A tryptophan, set in a helix among other aromatic and aliphatic side chains, is the landmark of this site on a glycosyltransferase from Enterococcus faecium. The binder was a 70-residue minibinder. All contacts came from modeled complexes of the two proteins, and all binding outcomes were predictions, not measurements.

Target sequence: MQDKTTSSKKFITACRLDKQKNLPLMIDAIGKLIHEGYECELDIYGEGGLKTELESYINHNGLTEFVHLKEFTNKIHEKMQNAAGFVISSDYEGISNSMLEALAIGVPVIATDCPVGGARMYLGDRNEIGHLVECNNLDKLTDAMRRVLLDRESVVRKAQKGIKLRKELTSKNISNIWYEYLNQFF

Starting binder: GIKEKMKELDEQIKREMEKKGIKDYPKENVRIYREAVEDALKSGSPQIGVPSVKEFVEILAKLVKKKKER

The two are predicted to dock like this:
Amino acid sequence: MQDKTTSSKKFITACRLDKQKNLPLMIDAIGKLIHEGYECELDIYGEGGLKTELESYINHNGLTEFVHLKEFTNKIHEKMQNAAGFVISSDYEGISNSMLEALAIGVPVIATDCPVGGARMYLGDRNEIGHLVECNNLDKLTDAMRRVLLDRESVVRKAQKGIKLRKELTSKNISNIWYEYLNQFF
Amino acid sequence: GIKEKMKELDEQIKREMEKKGIKDYPKENVRIYREAVEDALKSGSPQIGVPSVKEFVEILAKLVKKKKER
């Protein structure tokens, strides 16, 4: 029995700690799962101007046992390896570097389908490797996270397909992705 | 700190764009690139998904050229 697959009830994210990332939505989703009786946690890695506000938000909602603002690390890939899922809740997002890293490791990914299309551009026609959810929709985000906890066979199969993207993360392919992304503003 | 790194990034972007003669481009493109670099720096994630300044400017040059050929 692998500790990695049977013991992990921890979601992870890694990003700037600012308003764009809409971390309160992600925290609220954890709160909803806890209220529904699920065992889970959330580790938030990164730095940013909202750190103190997020600490207060977690505390006010009674979630300090479940949601953790972690110290900065340059070993985020090691933290991701045992995660149940990697989550992005942004109101808008380009191409998230940490999302690409999570996909390459084979961690299940949940991302909002937000403007300006970064997650959709990479995951859109590849829903079999990740979960795109409506922006600013607590119920949909919670539903995706719940599925990650409950339907491990489907989630693992999707994550295994994401490992193939590691072979596609070359300088040329990254440049092509950015070309298409930036082209939409012309 | 990060403030200084972002200032150096801005200067490098300006220099590379001047070398390529890029003048007519959406300002959102530069803002989005800057935010991606800053996000990588603050998240602790390596920049495997973010192009270098030279690569970014080459992409812009191609897009500007494509628009002019319409």

In the starting model, the binder's second and third helices lay against that tryptophan, Trp178, and its neighbors Tyr179, Leu182, Phe185 and Phe186. The second helix continued past the target's Arg16 and Lys21, and the loop after it met the target's Asn97 and Glu101. Each mutant was made from, and compared with, the working design, meaning the best one so far.

## Mutant 1: positions 48 and 51

Ile48→Thr/Pro51→Leu, both in the binder's loop, was predicted to bind more weakly. Ile48 had touched the target's Glu101 and hydrogen-bonded through its backbone to Asn97, whereas threonine only grazed the surface. Leu51 kept proline's contact with the target's Trp178 and added Ile174, but the bond from binder Ser45 to target Glu101 disappeared. The lost polar anchors probably outweighed the added nonpolar contact.

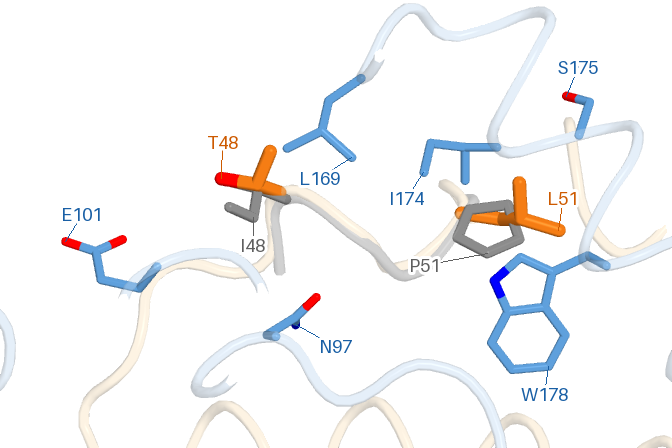
Ile48→Thr/Pro51→Leu near the target's Asn97, Glu101 and Trp178, with old side chains gray, new ones orange and target residues blue. The close-ups each come from a single predicted structure, whose polar contacts are dashed; the text counts only contacts that most of the models share.

## Mutant 2: positions 39 and 50

Asp39→Glu/Val50→Ile was expected to hurt. From the second helix, Asp39 had formed salt bridges with the target's Arg16 and Lys21. The longer glutamate lost these while staying near the like-charged Glu93, which suggests that reach mattered as well as charge. In the loop, Ile50 met the target's Asn97 more fully than valine had, but binder Ile48 lost its backbone bond to that residue.

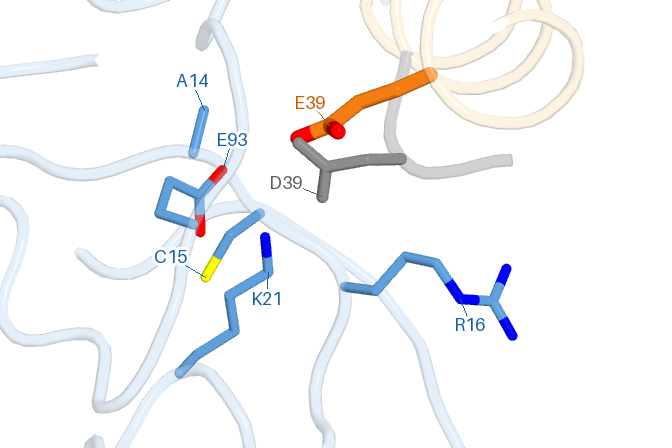
Asp39→Glu with the target's Arg16, Lys21 and Glu93.

## Mutant 3: positions 43, 44 and 51

With Ser43→Phe/Gly44→Lys/Pro51→Gln, the binder was predicted to bind far more weakly, and no reliable complex emerged. Ser43, at the end of the second helix, had nestled against the target's Ala14 and Cys15. In the loop, Gly44 had skimmed the target's Phe72 and Pro51 had rested on Trp178. Crowding by the larger side chains was plausible, though no single change could be blamed.

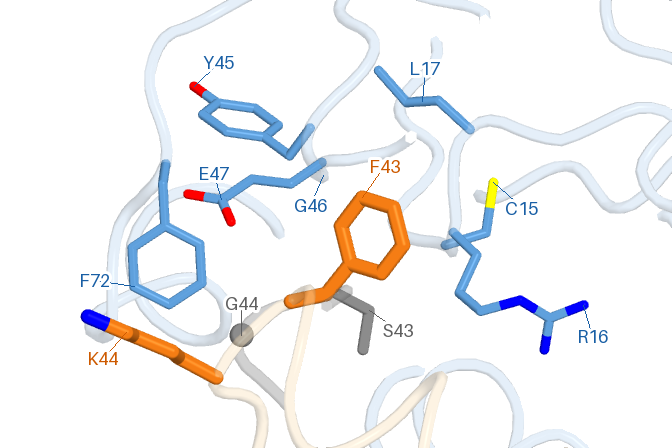
Ser43→Phe/Gly44→Lys, laid onto the earlier pose, near the target's Cys15, Arg16 and Phe72.

## Mutant 4: position 46

Pro46→Asn was predicted to bind more tightly and became the working design. Proline had simply leaned on the target's Glu101. Asparagine hydrogen-bonded to it through both side chain and backbone, and also made a backbone bond to the target's Asn97, although binder Ser45 gave up its own bond to Glu101. Proline has no backbone NH, so replacing it probably let the loop better satisfy this polar patch.

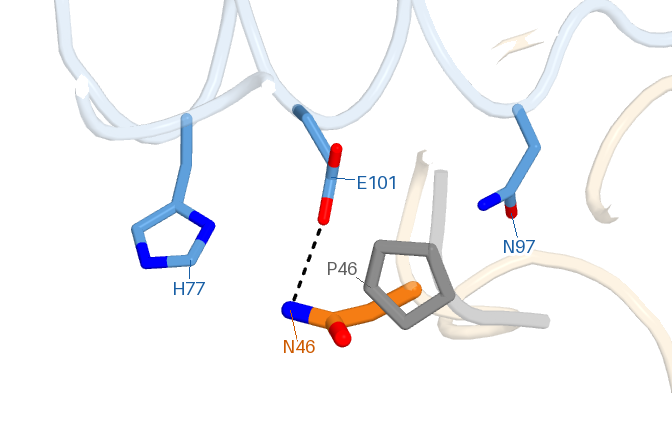
Pro46→Asn with the target's His77, Asn97 and Glu101.

## Mutant 5: position 29

Asn29→Ala left predicted binding about the same and was not kept. Asparagine, in the second helix, had lain against the target's Leu182, which alanine only brushed. Binder Lys67 also left the target's Phe186. Neither contact appeared to contribute much.

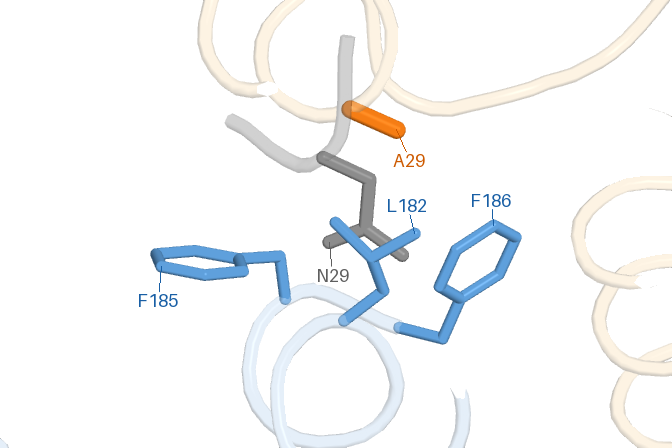
Asn29→Ala beside the target's Leu182, Phe185 and Phe186.

## Mutant 6: positions 39 and 63

Asp39→Asn/Leu63→Met was expected to hurt greatly, and the binder could not be placed with confidence. Asparagine removed the charge that had paired with the target's Arg16 and Lys21. In the third helix, flexible methionine replaced a leucine seated among the target's Tyr179, Leu182, Asn183 and Phe186. Either change could have loosened its end of the interface.

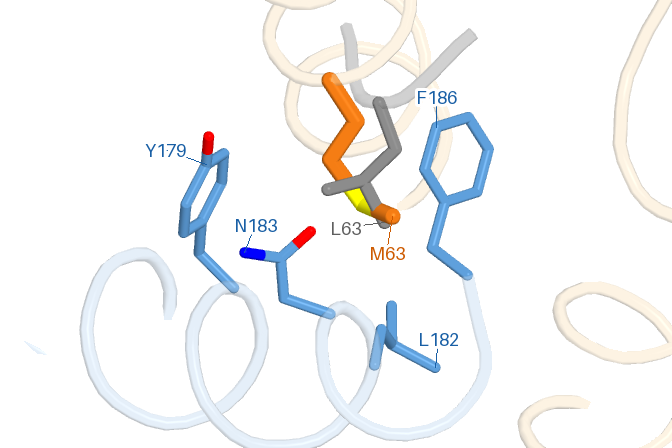
Leu63→Met among the target's Tyr179, Leu182, Asn183 and Phe186.

## Mutant 7: positions 40 and 59

Much weaker binding was predicted for Ala40→Tyr/Ile59→Phe. Ala40, in the second helix, had fitted against the target's Asn97, but tyrosine hardly engaged it. Phe59, in the third helix, met the same target residues as isoleucine had: Ser175, Trp178 and Tyr179. The contacts did not explain so large a loss, though both rings may have been too bulky.

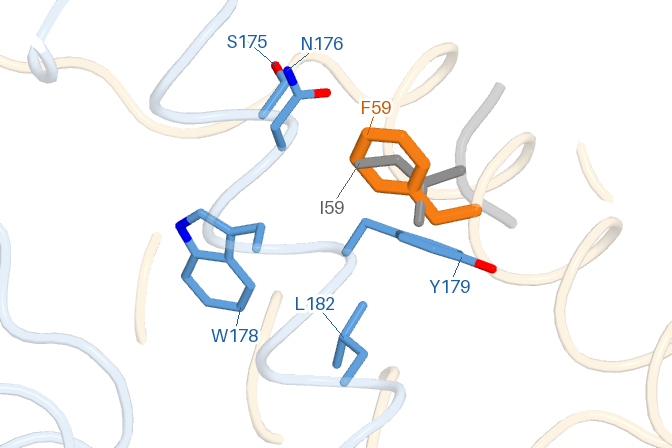
Ile59→Phe against the target's Ser175, Trp178 and Tyr179.

## Mutant 8: positions 46, 49 and 63

Asn46→Ala/Gly49→Ala/Leu63→Tyr was predicted to bind far more weakly. Ala46 retained only a backbone bond to the target's Glu101. Ala49 preserved glycine's backbone bonds to the target's Asn97 and Trp178 and added contact with Leu100. Of leucine's target partners, Tyr63 kept just Phe186, from which binder Leu60 and Val64 withdrew. Lost loop bonds and a poorly seated third helix may both have contributed.

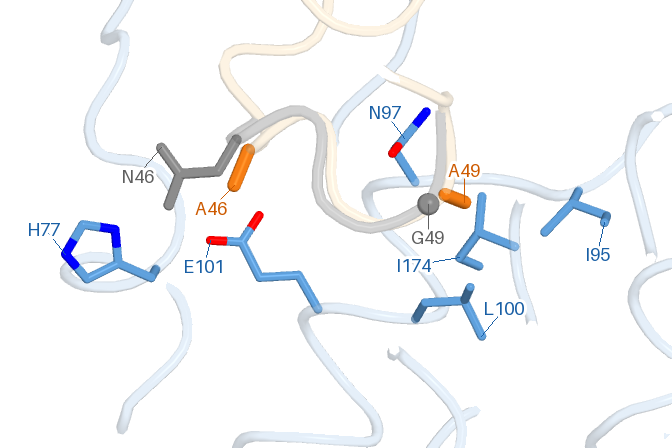
Asn46→Ala/Gly49→Ala near the target's Asn97, Leu100 and Glu101.

## Mutant 9: positions 29 and 42

Asn29→Val/Lys42→Glu, both in the second helix, was expected neither to help nor to hurt, and was set aside. Val29 added the target's Phe185 to the existing Leu182 contact. Glu42 gained a salt bridge with the target's Arg16 but lost lysine's contact and backbone bond with Glu47. Binder Asp39 meanwhile lost its bridge to Arg16, so one ion pair seemed merely to replace another.

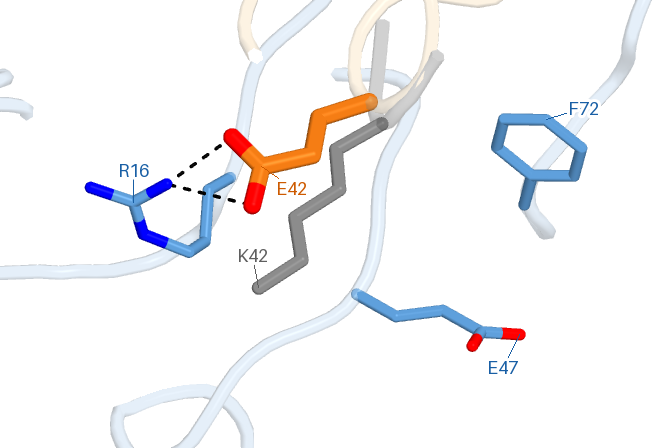
Lys42→Glu with the target's Arg16, Glu47 and Phe72.

## Mutant 10: positions 26 and 46

Pro26→Met/Asn46→Arg was predicted to bind more tightly, and both changes were carried forward. Arg46 exchanged asparagine's side-chain hydrogen bond for a salt bridge with the target's Glu101 and reached His77, keeping the backbone bond to Glu101 but not to Asn97. Met26, in the loop before the second helix, touched the target's Phe186, where proline had also touched Phe185. Charge pairing was an attractive explanation, but the two changes were not separated.

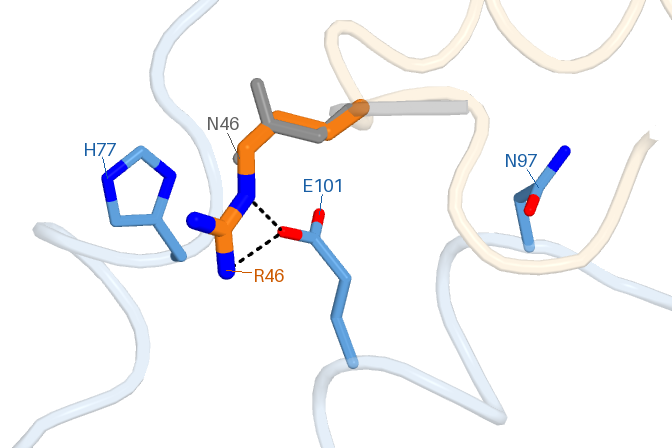
Asn46→Arg with the target's His77, Asn97 and Glu101.

## Mutant 11: position 43

Ser43→Leu alone was expected to hurt severely, leaving no dependable binding arrangement. Serine had sat close against the target's Ala14 and Cys15. Together with the earlier phenylalanine mutant, this suggested a space too tight for a large side chain.

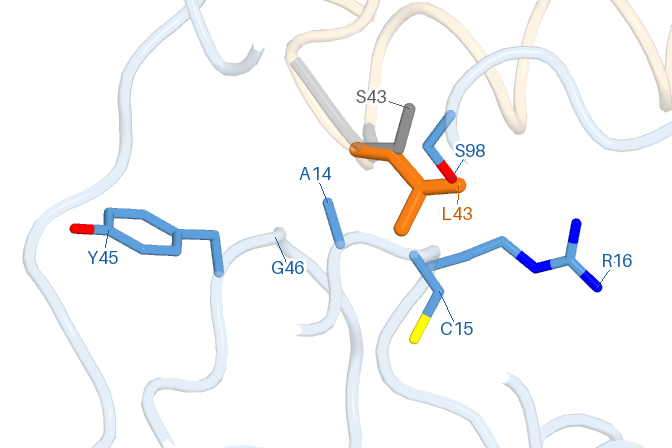
Ser43→Leu, laid onto the earlier pose, by the target's Ala14, Cys15 and Arg16.

## Mutant 12: positions 39, 42 and 49

For Asp39→Asn/Lys42→Arg/Gly49→Asn, the prediction was far weaker binding, with no trustworthy placement. Asp39 again lost the charge that had engaged the target's Arg16 and Lys21, while arginine put a bulkier positive group beside Arg16. Asparagine also added a side chain where Gly49 had brought the backbone close to the target's Asn97 and Trp178. The recurrence of Asn39 made it a suspect, without isolating it.

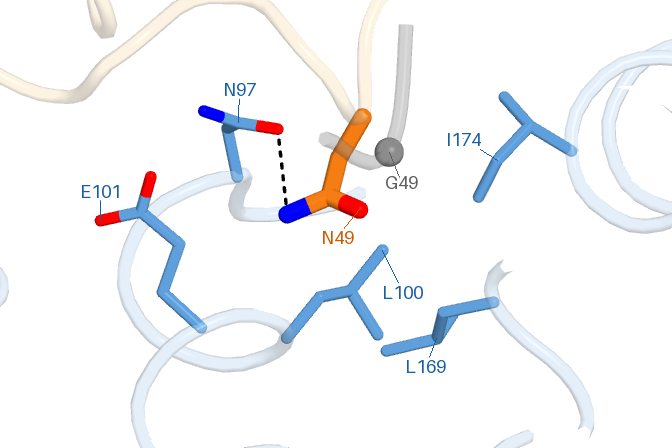
Gly49→Asn near the target's Asn97, Leu100 and Ile174.

## Mutant 13: position 46

Arg46→Phe was predicted to bind more weakly. The ring still touched the target's His77 and Glu101, and the backbone bond to Glu101 survived, but the salt bridge was gone. So was a backbone bond between binder Gly44 and target Ile76. Covering the same surface apparently did not make up for lost polar interactions.

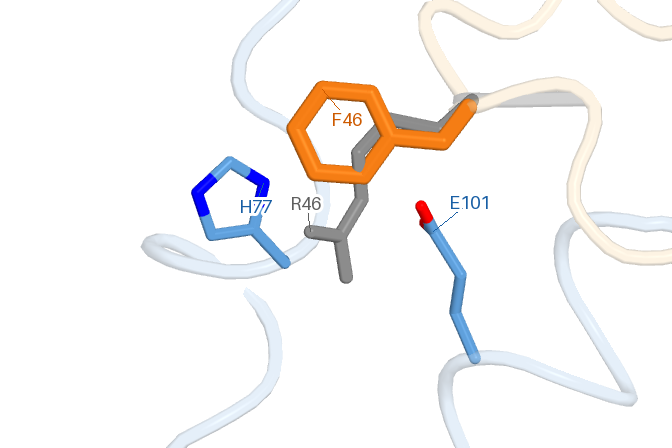
Arg46→Phe against the target's His77 and Glu101.

## Mutant 14: positions 2 and 35

Ile2→Val/Glu35→Asp made little difference to predicted binding and was not adopted. Position 2, in the first helix, scarcely reached the target's Glu47 with either residue. In the second helix, Asp35 kept glutamate's salt bridge with the target's Arg16 and added a backbone hydrogen bond to it. Either acid seemed adequate here.

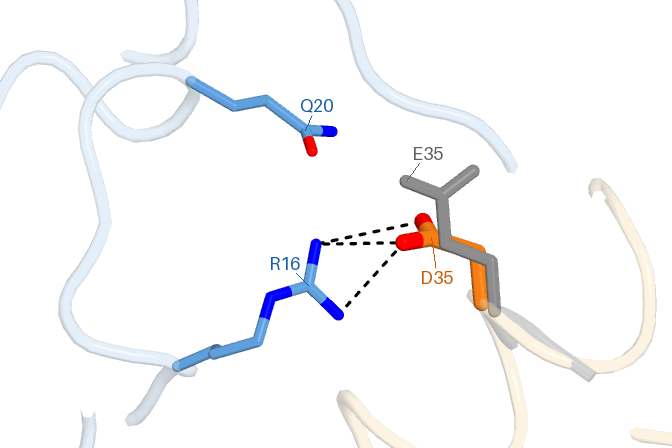
Glu35→Asp near the target's Arg16 and Gln20.

## Mutant 15: positions 26, 36 and 45

Met26→Ile/Ala36→Ile/Ser45→Asn was expected to hurt badly. Ile26 stayed on the target's Phe186, and Ile36 extended alanine's Trp178 contact to Ile95 and Val116. However, Asn45 largely lost serine's fit against the target's Asn97 and Ser98, and binder Glu35 and Asp39 both lost their salt bridges with Arg16. Added bulk may have shifted the second helix away from its polar partners.

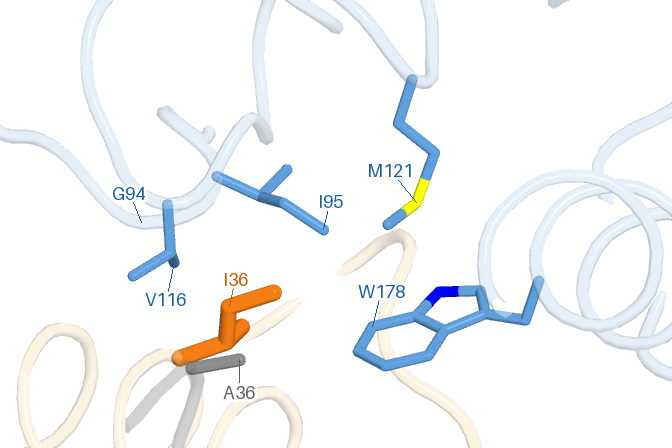
Ala36→Ile, with the old binder laid onto the new pose, near the target's Ile95, Val116 and Trp178.

## Mutant 16: positions 40 and 43

Ala40→Gln/Ser43→Leu was predicted to bind much more weakly and yielded no convincing complex. Both changes enlarged small residues, one facing the target's Asn97 and the other Ala14 and Cys15. Since Leu43 had already had this effect by itself, the mutant said little about glutamine.

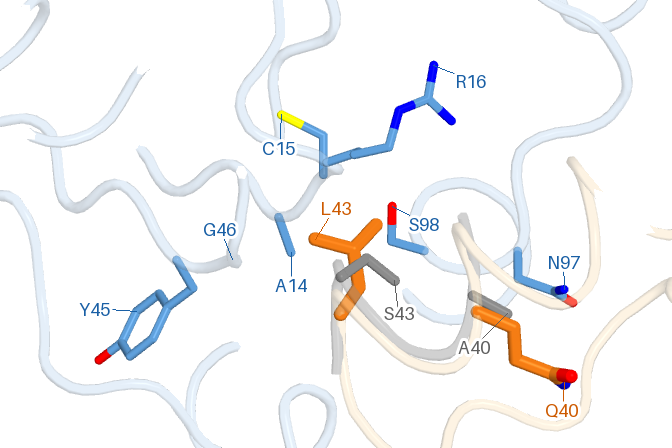
Ala40→Gln/Ser43→Leu, laid onto the earlier pose, near the target's Ala14, Cys15 and Asn97.

## Mutant 17: positions 33 and 46

Tyr33→Phe/Arg46→Thr was expected to hurt. Phe33, in the second helix, met the target's Trp178 more closely than tyrosine had. Thr46 hydrogen-bonded to the target's Glu101 and Asn97 much as asparagine once did, but lacked arginine's salt bridge and reach to His77. Binder Ile48 also slipped off the target's Leu100 and Glu101. The result was consistent with a preference for arginine at 46.

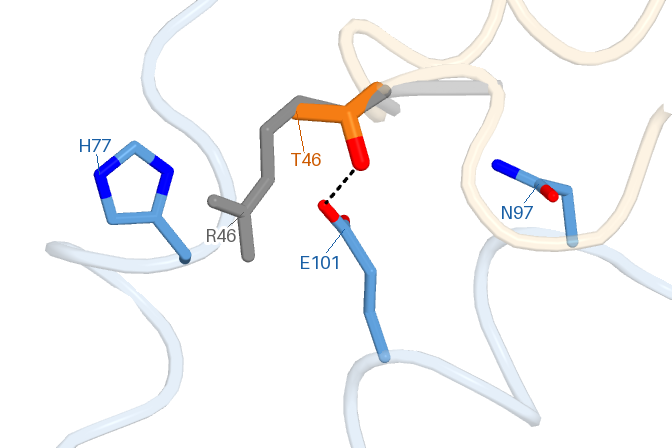
Arg46→Thr with the target's His77, Asn97 and Glu101.

## Mutant 18: positions 42, 50 and 55

Tighter binding was predicted for Lys42→Tyr/Val50→Ile/Glu55→Asp, and all three changes were kept. Tyr42 lay against the target's Arg16 and Glu47, without lysine's backbone bond to Glu47 or its positive charge beside the arginine. Binder Glu38 took over from Glu35 in pairing with Arg16. Ile50 touched the target's Asn97, where valine had touched Trp178, and Asp55 in the third helix lost glutamate's hydrogen bond to Ser171. An aromatic ring can suit an arginine neighbor, but no change could be credited alone.

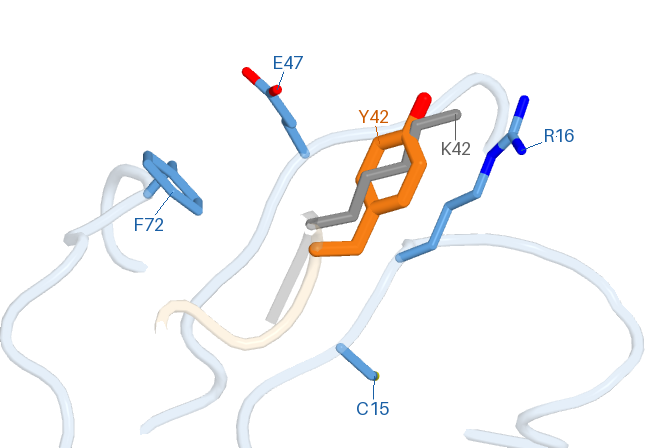
Lys42→Tyr with the target's Arg16, Glu47 and Phe72.

## What the target wants

Mutant 18 was the best design overall. It carried Pro26→Met/Lys42→Tyr/Pro46→Arg/Val50→Ile/Glu55→Asp and was predicted to bind far more tightly than the start, with a confidently modeled interface.

Final binder: GIKEKMKELDEQIKREMEKKGIKDYMKENVRIYREAVEDALYSGSRQIGIPSVKDFVEILAKLVKKKKER

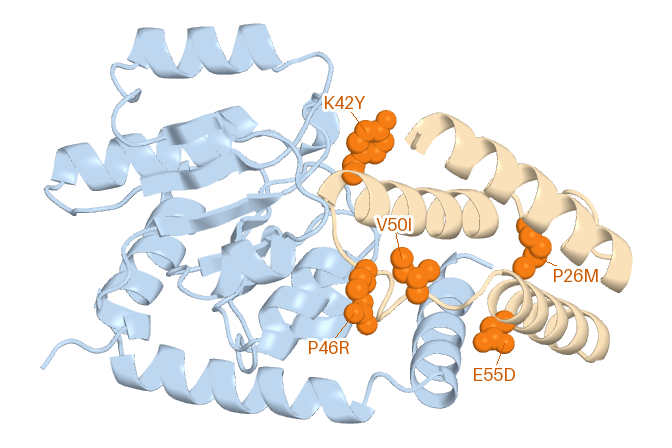
The final complex, with the target pale blue, the binder pale orange and side chains that differ from the start as orange spheres.

The predictions favored nonpolar cover for the target's helix from Trp178 to Phe186, supplied by binder Ile32, Ala36, Pro51, Phe56, Ile59 and Leu63. Mutants with aromatic rings at 59 or 63 fared poorly, though always alongside other changes. Position 29 was tolerant.

Around the target's Asn97 and Glu101, they favored backbone hydrogen bonds from the binder's loop, with Ile48 and Gly49 retained. At 46, asparagine improved on proline, and designs with arginine did best. Its salt bridge to Glu101 was absent from the final model, however, where it made a backbone bond to Asn97 instead.

Near the target's Arg16 and Lys21, the favored binder side chains were acids, especially Asp39, with tyrosine at 42 in the best combination. The clearest thing to avoid was bulk at binder position 43. With less certainty, the predictions also argued against enlarging Ala36, Ala40, Ser45 or Gly49, and against lengthening or neutralizing Asp39.